# Binder variants against N-(5'-phosphoribosyl)anthranilate isomerase

The target is N-(5'-phosphoribosyl)anthranilate isomerase from Flavobacteriales.

Target sequence: MKLKVCGMKFPSNIIEIESLNPDFMGFIFWNKSVRYYDKTSISISNKIKRVGVFVNESFEEVLRKIKQYDLDYIQLHGEEDKDYCKKIKDYCKIIKVFSISEKFSFDNLESFENLCHYFLFDTKSKSYGGSGEKFDWKILNNYNSKKPFFLSGGIDVSDFGEIKKIINLKIPLIGIDINSKFEIKPGFKDCKKVQKLIKKMKNENFL

Starting minibinder sequence: GAKAEAAAVAAEIDRAFGDRLSPDLKASIGRHLERYLAEQKKGGMTLDQALEYLRGILRDKGQSEADFEQAKRIVERMLR

Structure prediction before any mutation:
């Protein structure tokens, strides 16, 4: 199972988290985010996948960011539809975000199946980028796709037991996405806390 | 190679700062410069991009803009 650390902002902290060898690092390019990445380049090992996070951004601006930052994936965290995905999929691998609520249906995924490399599920909130709260993970019993997905939305070290239950569902959970619960301040990850999560994952052979 | 050259630049920056860089900050500078040197021929960062990233590393650890300007001159002198 893979680890994605999202919302990286500070070069010194990026270097620290890099030393823990996450599989993916996320960089937010939505200027209303307190975690907006404002440096002109990214400097991390080529073994770590670079994920650019966007909210309803223009095709041309996303394309510029793909080239500028040598992005491996774009995470579409707004209301980007299938036509947007069709247009951009030839330029970068897509992670499409779906915000989960009690009314969510996994049938909504069908039109995105052949357009996206991964799905990501987070908690529906009033603002884009997630609320740091959890959705009811029991809804994942209804997951009906073979498309690999990231679990997101307020994941904390204390959730490890519930994550194990999801793994036992034998659905294509590729990894977990962590952000706000692992921070000292917005955009600055608590390295010790991330390391604690990694140790738990290794002890259970999830990494 | 890149590692030895990066270490030499980081040591020179530390000396310019009165040998008072924390070991973690010195190591971060070294790793960043090593990556810059190792990747420059393969379409990696430009020197200006590497210097902007160094500014961020220093600022994150409380170094002043004057400290960055001194580090910048050392990097430009040694890696040009």
């Amino acid at each position: 199972m893979k680890l994605k650390v999202c919302g990286m902002k500070f070069p010194s902290n990026i270097i620290e988290i890099e030393s823990l060898n996450p599989d993916f690092m996320g960089f937010i390019f939505w200027n209303k985010s307190v975690r907006y990445y404002d440096k002109t380049s990214i400097s991390i090992s080529n073994k770590i996948k670079r994920v650019g996070v966007f909210v309803n951004e223009s095709f041309e601006e996303v394309l510029r960011k793909i080239k500028q930052y040598d992005l491996d994936y774009i995470q579409l965290h707004g209301e980007e539809d299938k036509d947007y995905c069709k247009k951009i999929k030839d330029y970068c691998k897509i992670i499409k975000v779906f915000s989960i609520s009690e009314k969510f249906s996994f049938d909504n995924l069908e039109s995105f199946e052949n357009l996206c490399h991964y799905f990501l599920f987070d908690t529906k909130s009033k603002s884009y980028g997630g609320s740091g709260e959890k959705f009811d993970w029991k809804i994942l019993n209804n997951y009906n796709s073979k498309k690999p997905f990231f679990l997101s939305g307020g994941i904390d070290v204390s959730d490890f037991g519930e994550i194990k239950k999801i793994i036992n569902l034998k659905i294509p959970l590729i990894g977990i996405d962590i952000n706000s619960k692992f921070e000292i301040k917005p955009g600055f990850k608590d390295c010790k806390k991330v390391q604690k999560l990694i140790k738990k994952m290794k002890n259970e052979n999830f990494l | 190679g890149a590692k030895a050259e990066a270490a030499a630049v980081a040591a020179e920056i530390d000396r310019a700062f009165g040998d008072r860089l924390s070991p973690d900050l010195k190591a971060s500078i070294g790793r960043h410069l090593e990556r810059y040197l190792a990747e420059q021929k393969k379409g990696g960062m430009t020197l200006d991009q590497a210097l902007e990233y160094l500014r961020g590393i220093l600022r994150d650890k409380g170094q002043s803009e004057a400290d960055f300007e001194q580090a910048k001159r050392i990097v430009e002198r040694m890696l040009r």

All structures and binding outcomes described here are computational predictions, and none comes from an experiment.

## Step 1. Arg35Met

Arg35, in binder helix 2, forms a salt bridge with target Glu18 and rests against target Ser43 and Ile44. Its replacement by methionine is considered here, and predicted binding worsens. The variant cannot be placed reliably on the target. Methionine is long and flexible but uncharged, so the starting interface probably depends on the salt bridge.

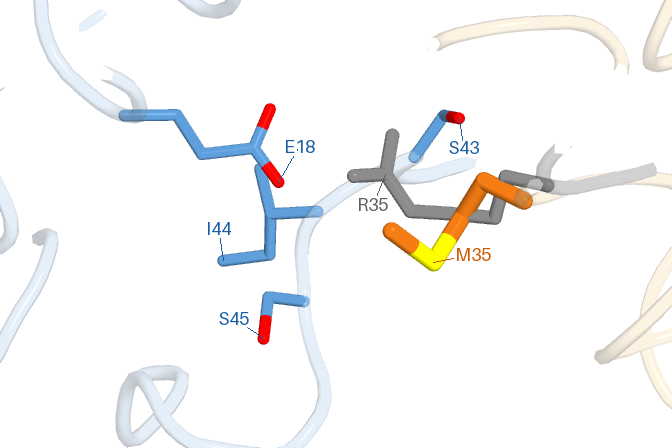
Arg35Met near target Glu18, Ser43 and Ile44, with the old side chain in gray, the new one in orange and target residues in blue. The close-ups each come from a single predicted structure, whose polar contacts are dashed; the text counts only contacts that most of the models share.

## Step 2. Gln49Pro and Asp60Glu

In binder helix 3, Gln49 grazes target Thr40 and Ser41, while Asp60 contacts target Phe10 and hydrogen-bonds to the side chain and backbone of target Ser12. With Gln49Pro and Asp60Glu in place, the binder is predicted to bind far worse. No dependable binding arrangement emerges. Proline may distort the helix and glutamate may overreach Ser12, but this step cannot separate the effects.

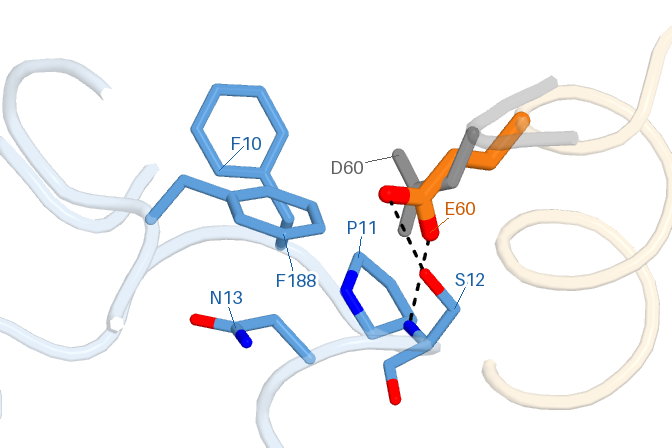
Asp60Glu beside target Phe10, Pro11, Ser12 and Asn13.

## Step 3. Arg35Gln and Glu52Leu

Arg35Gln removes the binder's charged partner for target Glu18, and Glu52Leu alters a helix 3 residue with no persistent target contact. All told, the variant is expected to bind more weakly. Its position on the target is uncertain. Glutamine can hydrogen-bond but cannot form a salt bridge, which fits the reading of step 1, although Leu52 may also contribute.

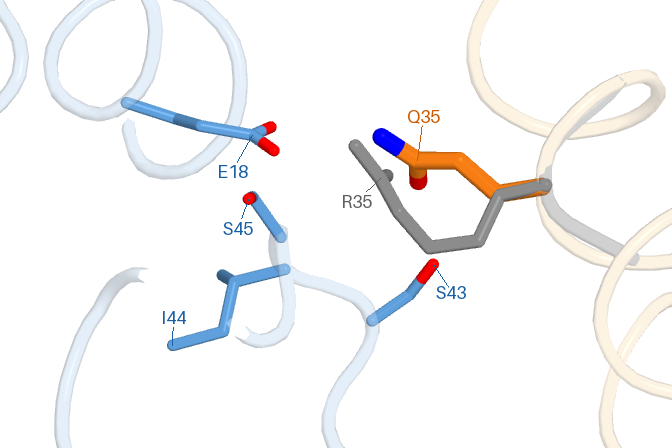
Arg35Gln, overlaid on the earlier design's pose, near target Glu18, Ser43 and Ile44.

## Step 4. Tyr53His and Lys61Pro

In binder helix 3, Tyr53 lies against target Pro11 and Ser43, and Lys61 pairs with the opposite charge of target Glu16. Tyr53His with Lys61Pro is flagged for a large predicted loss of affinity. The new contacts cannot be assigned. Histidine offers less nonpolar surface, while proline removes the charge and may strain the helix, so either could be responsible.

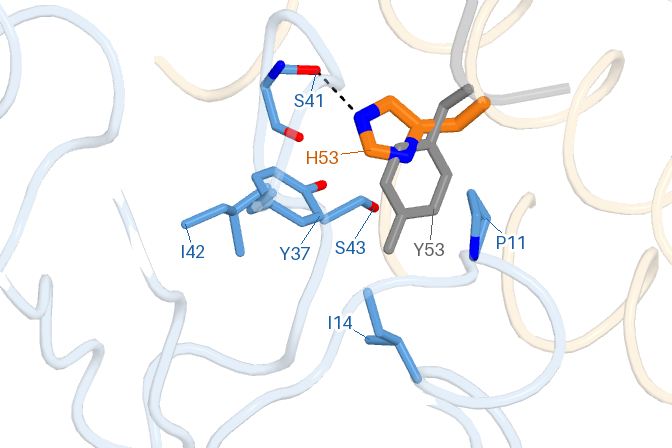
Tyr53His among target Pro11, Ile14, Tyr37 and Ser43.

## Step 5. Glu52Tyr and Asp60Thr

Glu52Tyr changes a binder residue without a steady partner, and Asp60Thr changes the one that hydrogen-bonds to target Ser12. The computed consequence is that binding worsens. The modelled complex is unreliable, but a short, branched threonine would probably struggle to reproduce the hydrogen bonds of a carboxylate. The tyrosine may carry a cost of its own.

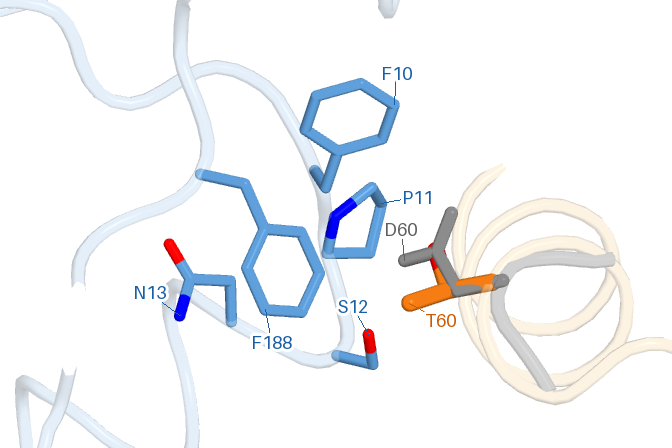
Asp60Thr, superimposed on the earlier design's pose, beside target Phe10, Ser12 and Asn13.

## Step 6. Glu52Tyr

Binder Glu52, which makes no lasting target contact, is now replaced on its own. With Glu52Tyr in place, the binder is expected to bind worse, so the loss in step 5 cannot simply be assigned to Thr60. No well-defined complex results, and the starting contacts do not explain the decline.

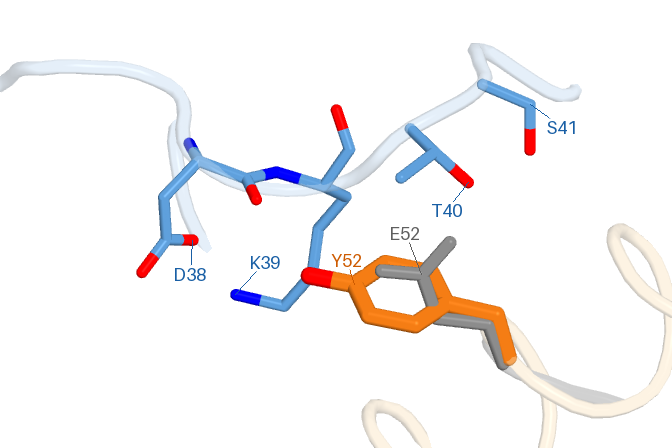
Glu52Tyr, overlaid on the earlier design's pose, near target Asp38, Lys39, Thr40 and Ser41.

## Step 7. Arg35Ile

Isoleucine replaces binder Arg35, which reaches target Glu18, Ser43 and Ile44. Overall, the Arg35Ile variant is predicted to bind much more weakly. It has no trustworthy placement on the target. Isoleucine gives up both charge and reach, and the starting interface seems to have too little support elsewhere to absorb that loss.

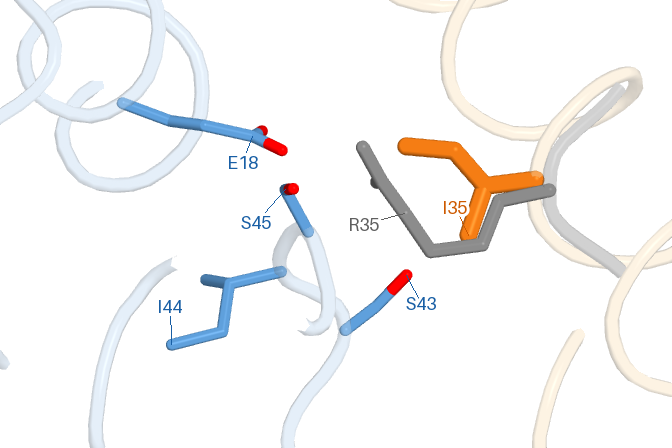
Arg35Ile, laid onto the earlier design's pose, beside target Glu18, Ser43 and Ile44.

## Step 8. His32Leu and Arg35Ile

Arg35Ile again removes the salt bridge to target Glu18, now alongside His32Leu, at a helix 2 residue that only brushes target Ile15 and Ser43. The pair registers a predicted loss of affinity against the best design so far, still the starting sequence. The drop is milder than with Arg35Ile alone. Leucine might offer some nonpolar contact with Ile15, but the structure is too uncertain to confirm this.

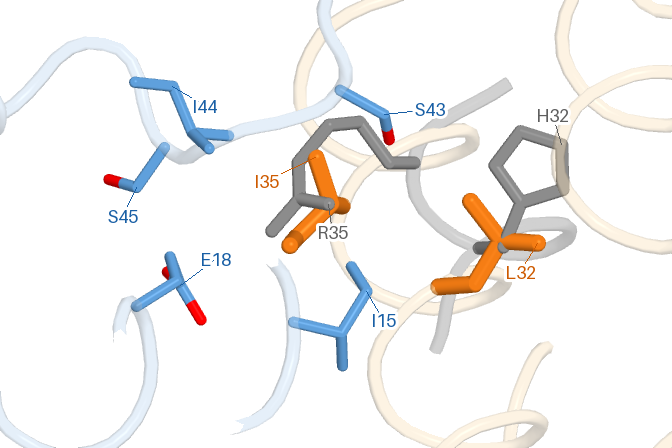
Arg35Ile and His32Leu with target Ile15, Glu18, Ser43 and Ile44.

## Step 9. Glu52Trp and Tyr53Leu

Glu52Trp enlarges a binder residue with no stable target contact, while Tyr53Leu removes the ring that meets target Pro11 and Ser43. For this combination, modelled binding worsens. No clear docking geometry is obtained. Leucine may fill the ring's space poorly, although step 6 shows that an aromatic residue at position 52 can be costly by itself.

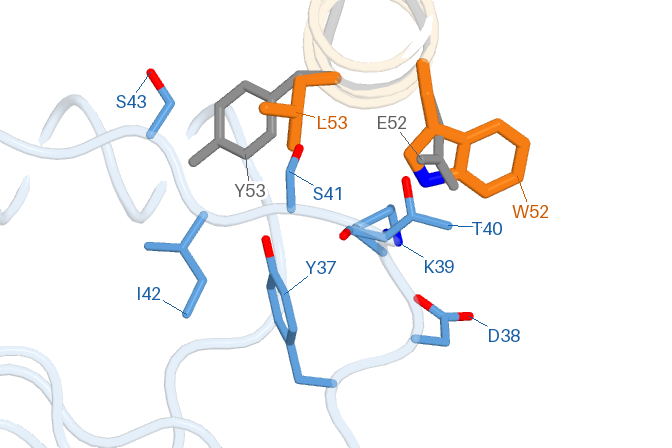
Tyr53Leu and Glu52Trp, superimposed on the earlier design's pose, along target Tyr37 to Ser43.

## Step 10. Asp60Glu

Binder Asp60, which touches target Phe10 and hydrogen-bonds to target Ser12, is lengthened by a methylene group. With Asp60Glu alone, the binder is predicted to bind worse. Its contacts are unresolved, but because the charge is unchanged, side-chain length probably matters here. The larger loss in step 2 suggests that Pro49 adds a further penalty.

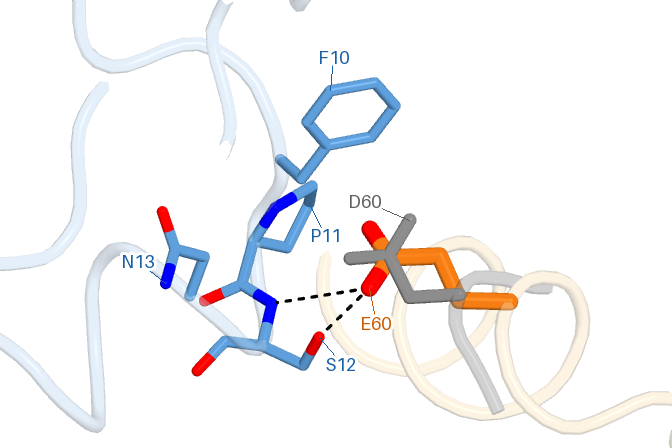
Asp60Glu next to target Phe10, Pro11, Ser12 and Asn13.

## Step 11. Gln49His and Tyr53Thr

Gln49His alters the binder's light contact with target Thr40 and Ser41, and Tyr53Thr shortens the side chain lying on target Pro11 and Ser43. Taken together, the replacements give far weaker computed binding. The variant finds no convincing orientation. Threonine probably leaves Pro11 poorly covered, though the share due to His49 is unknown.

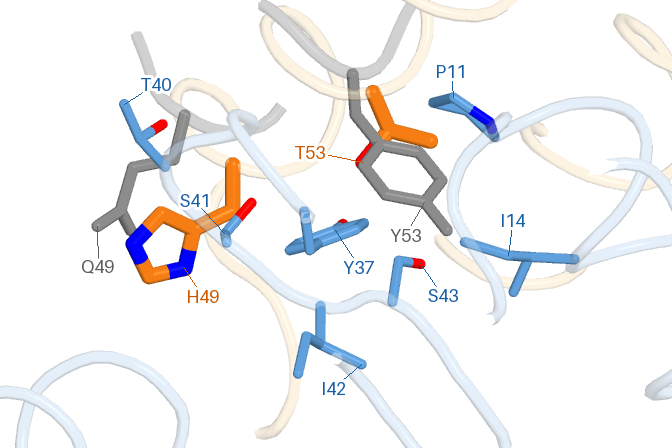
Tyr53Thr and Gln49His near target Pro11, Thr40, Ser41 and Ser43.

## Step 12. Gln49Tyr

Binder Gln49, which only skims target Thr40 and Ser41, becomes tyrosine. Gln49Tyr is flagged for a large loss of predicted affinity. There is no reliable complex to inspect, and such faint original contacts do not account for the size of the effect. One possibility is that a bulky ring does not fit here.

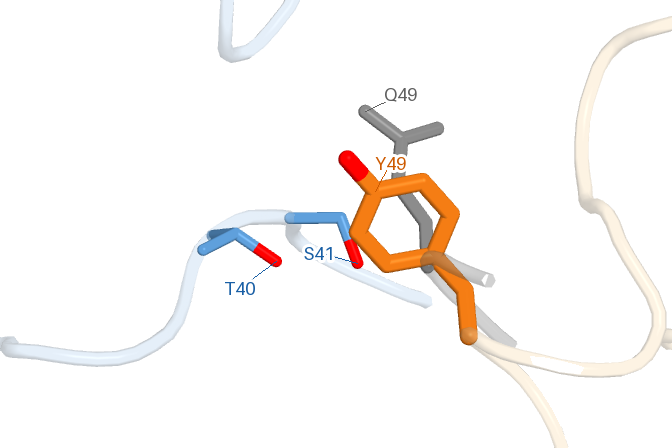
Gln49Tyr beside target Thr40 and Ser41.

## Step 13. Tyr53Phe

Tyr53Phe removes the hydroxyl from the binder ring that sits against target Pro11 and Ser43. The predicted consequence is that binding improves greatly, and this variant becomes the best design so far.

Phe53 keeps those contacts and also reaches target Ile14 and Ile15. Elsewhere, binder His32 gains a hydrogen bond to target Ser43 and binder Gln49 bonds to the backbone of target Thr40, while binder Ile57 loses contact with Ile15. The likely explanation is that a ring without a polar tip settles more fully into the nonpolar patch, since burying a hydroxyl is costly unless it finds a partner.

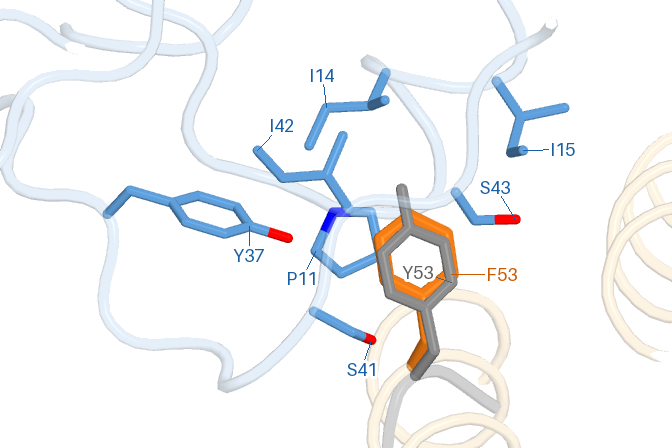
Tyr53Phe among target Pro11, Ile14, Ile15 and Ser43.

## Step 14. Arg35Ile and Gly43Arg

In the Phe53 design, binder Arg35 forms its salt bridge with target Glu18 and hydrogen-bonds to the backbone of target Ser43 and Ile44. Binder Gly43, further along helix 2, has no steady contact. With Arg35Ile and Gly43Arg in place, the binder is predicted to bind better, and both replacements are carried forward.

Ile35 lies against target Glu18 and Ile44. Binder Arg43 forms salt bridges with target Asp70 and Asp72 and hydrogen-bonds to target Asn46 and the Asp70 backbone, although it sits close to the like charge of target Arg50. Binder Glu39 now engages target Ser45 and Asn46, and binder His32 meets target Ile15. Binder Ser28, Met45 and Gln49 lose interactions with target Ile15, Ser41 and Thr40, respectively.

Because Arg35Ile alone is strongly unfavorable in step 7, the new arginine's contacts plausibly outweigh the lost salt bridge. However, Gly43Arg is not tested separately, and Phe53 may also change how well Ile35 is tolerated.

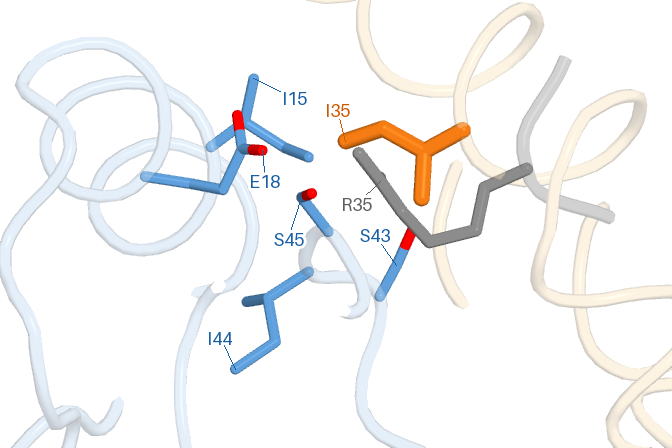
Arg35Ile with target Ile15, Glu18, Ile44 and Ser45.

## Step 15. Ile35Tyr and Phe53Tyr

Ile35Tyr enlarges the binder residue touching target Glu18 and Ile44, and Phe53Tyr returns a hydroxyl to the ring covering target Pro11, Ile14, Ile15 and Ser43. All told, the variant is expected to bind far more weakly than the best design so far.

Tyr35 contacts target Ile15, Glu18 and Ser45, while Tyr53 contacts target Pro11, Ile42 and Ser43 but no longer Ile14 or Ile15. Binder Arg31 loses its salt bridge with Glu18, binder His32 leaves Ile15, and binder Gln40 trades a hydrogen bond to target Asn46 for contact with Ser43. The ring's retreat from the nonpolar patch supports the reading of step 13, though the bulk of Tyr35 may also displace helix 2.

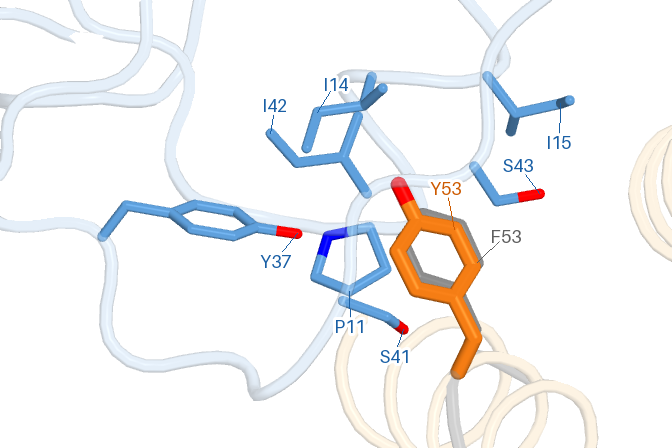
Phe53Tyr near target Pro11, Ile14, Ile15, Ile42 and Ser43.

## Step 16. Ser28Asp and Glu52Arg

In the best design so far, binder Ser28 in helix 2 lightly touches target Ile15 and Glu16, and binder Glu52 now hydrogen-bonds to target Thr40. Ser28Asp with Glu52Arg registers a large predicted loss of affinity. The bound arrangement is uncertain. Asp28 may be repelled by Glu16, and Arg52 may fail to keep the bond to Thr40, but neither effect is isolated.

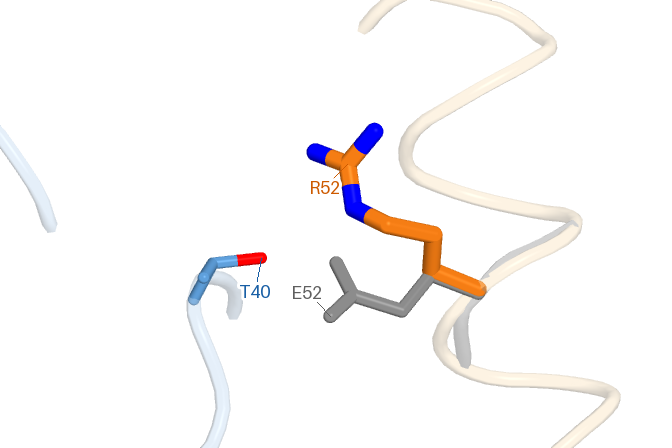
Glu52Arg, overlaid on the earlier design's pose, beside target Thr40.

## Step 17. Gln40Thr

Gln40, in binder helix 2, hydrogen-bonds to target Asn46, Arg50 and the backbone of Ile44. For Gln40Thr, predicted binding holds at about the same level, and the replacement is not carried forward. The shorter Thr40 makes only glancing contact with target Ile42, Ile44 and Arg50. The glutamine's hydrogen bonds therefore seem to add little net benefit, perhaps because water serves these polar groups about as well.

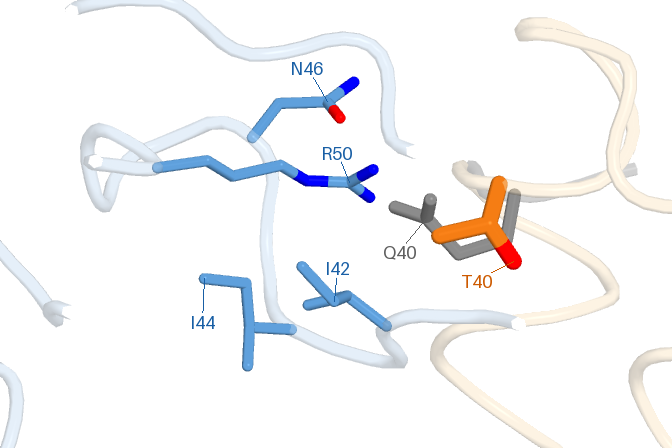
Gln40Thr with target Ile42, Ile44, Asn46 and Arg50.

## The final design and what the predictions favor

The best design overall is that of step 14. It carries Arg35Ile, Gly43Arg and Tyr53Phe and is predicted to bind far better than the starting sequence, with a confidently modelled interface.

Final sequence: GAKAEAAAVAAEIDRAFGDRLSPDLKASIGRHLEIYLAEQKKRGMTLDQALEFLRGILRDKGQSEADFEQAKRIVERMLR

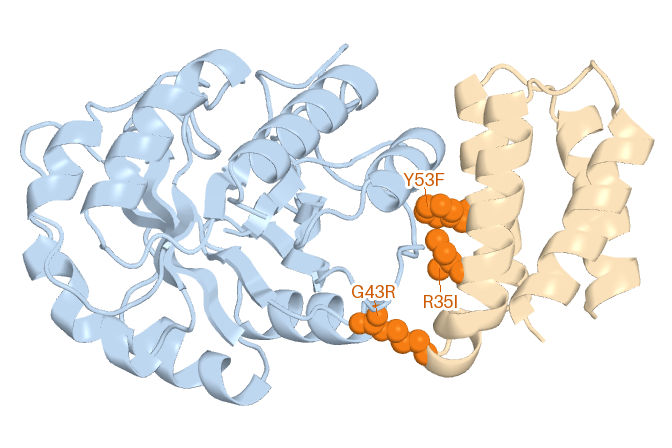
The whole final complex, with the target in pale blue, the binder in pale orange and the side chains that differ from the start as orange spheres.

On binder helix 3, the predictions favor a nonpolar aromatic ring at position 53, covering target Pro11, Ile14 and Ile15 with binder Ile57 alongside. Phenylalanine clearly outperforms tyrosine, while histidine, leucine and threonine appear only in unfavorable pairs. Position 60 favors the short carboxylate of aspartate against target Ser12, and binder Lys61 complements target Glu16.

On helix 2, the favored design sets positive charges against the target's acidic residues, with binder Arg31 at Glu18 and binder Arg43 at Asp70 and Asp72. Between them, binder His32 and Glu39 hydrogen-bond to the target loop at Ser43 and Asn46. Position 35 prefers arginine in the starting design, and isoleucine fares well only in the company of Arg43 and Phe53. Position 40 accepts either glutamine or threonine.

The predictions disfavor tyrosine at binder positions 49 and 52, a longer acid at position 60, and removal of the charge at position 35 without support elsewhere. On the weaker evidence of paired replacements, they also argue against proline in helix 3, tyrosine at position 35, and aspartate at position 28 combined with arginine at position 52.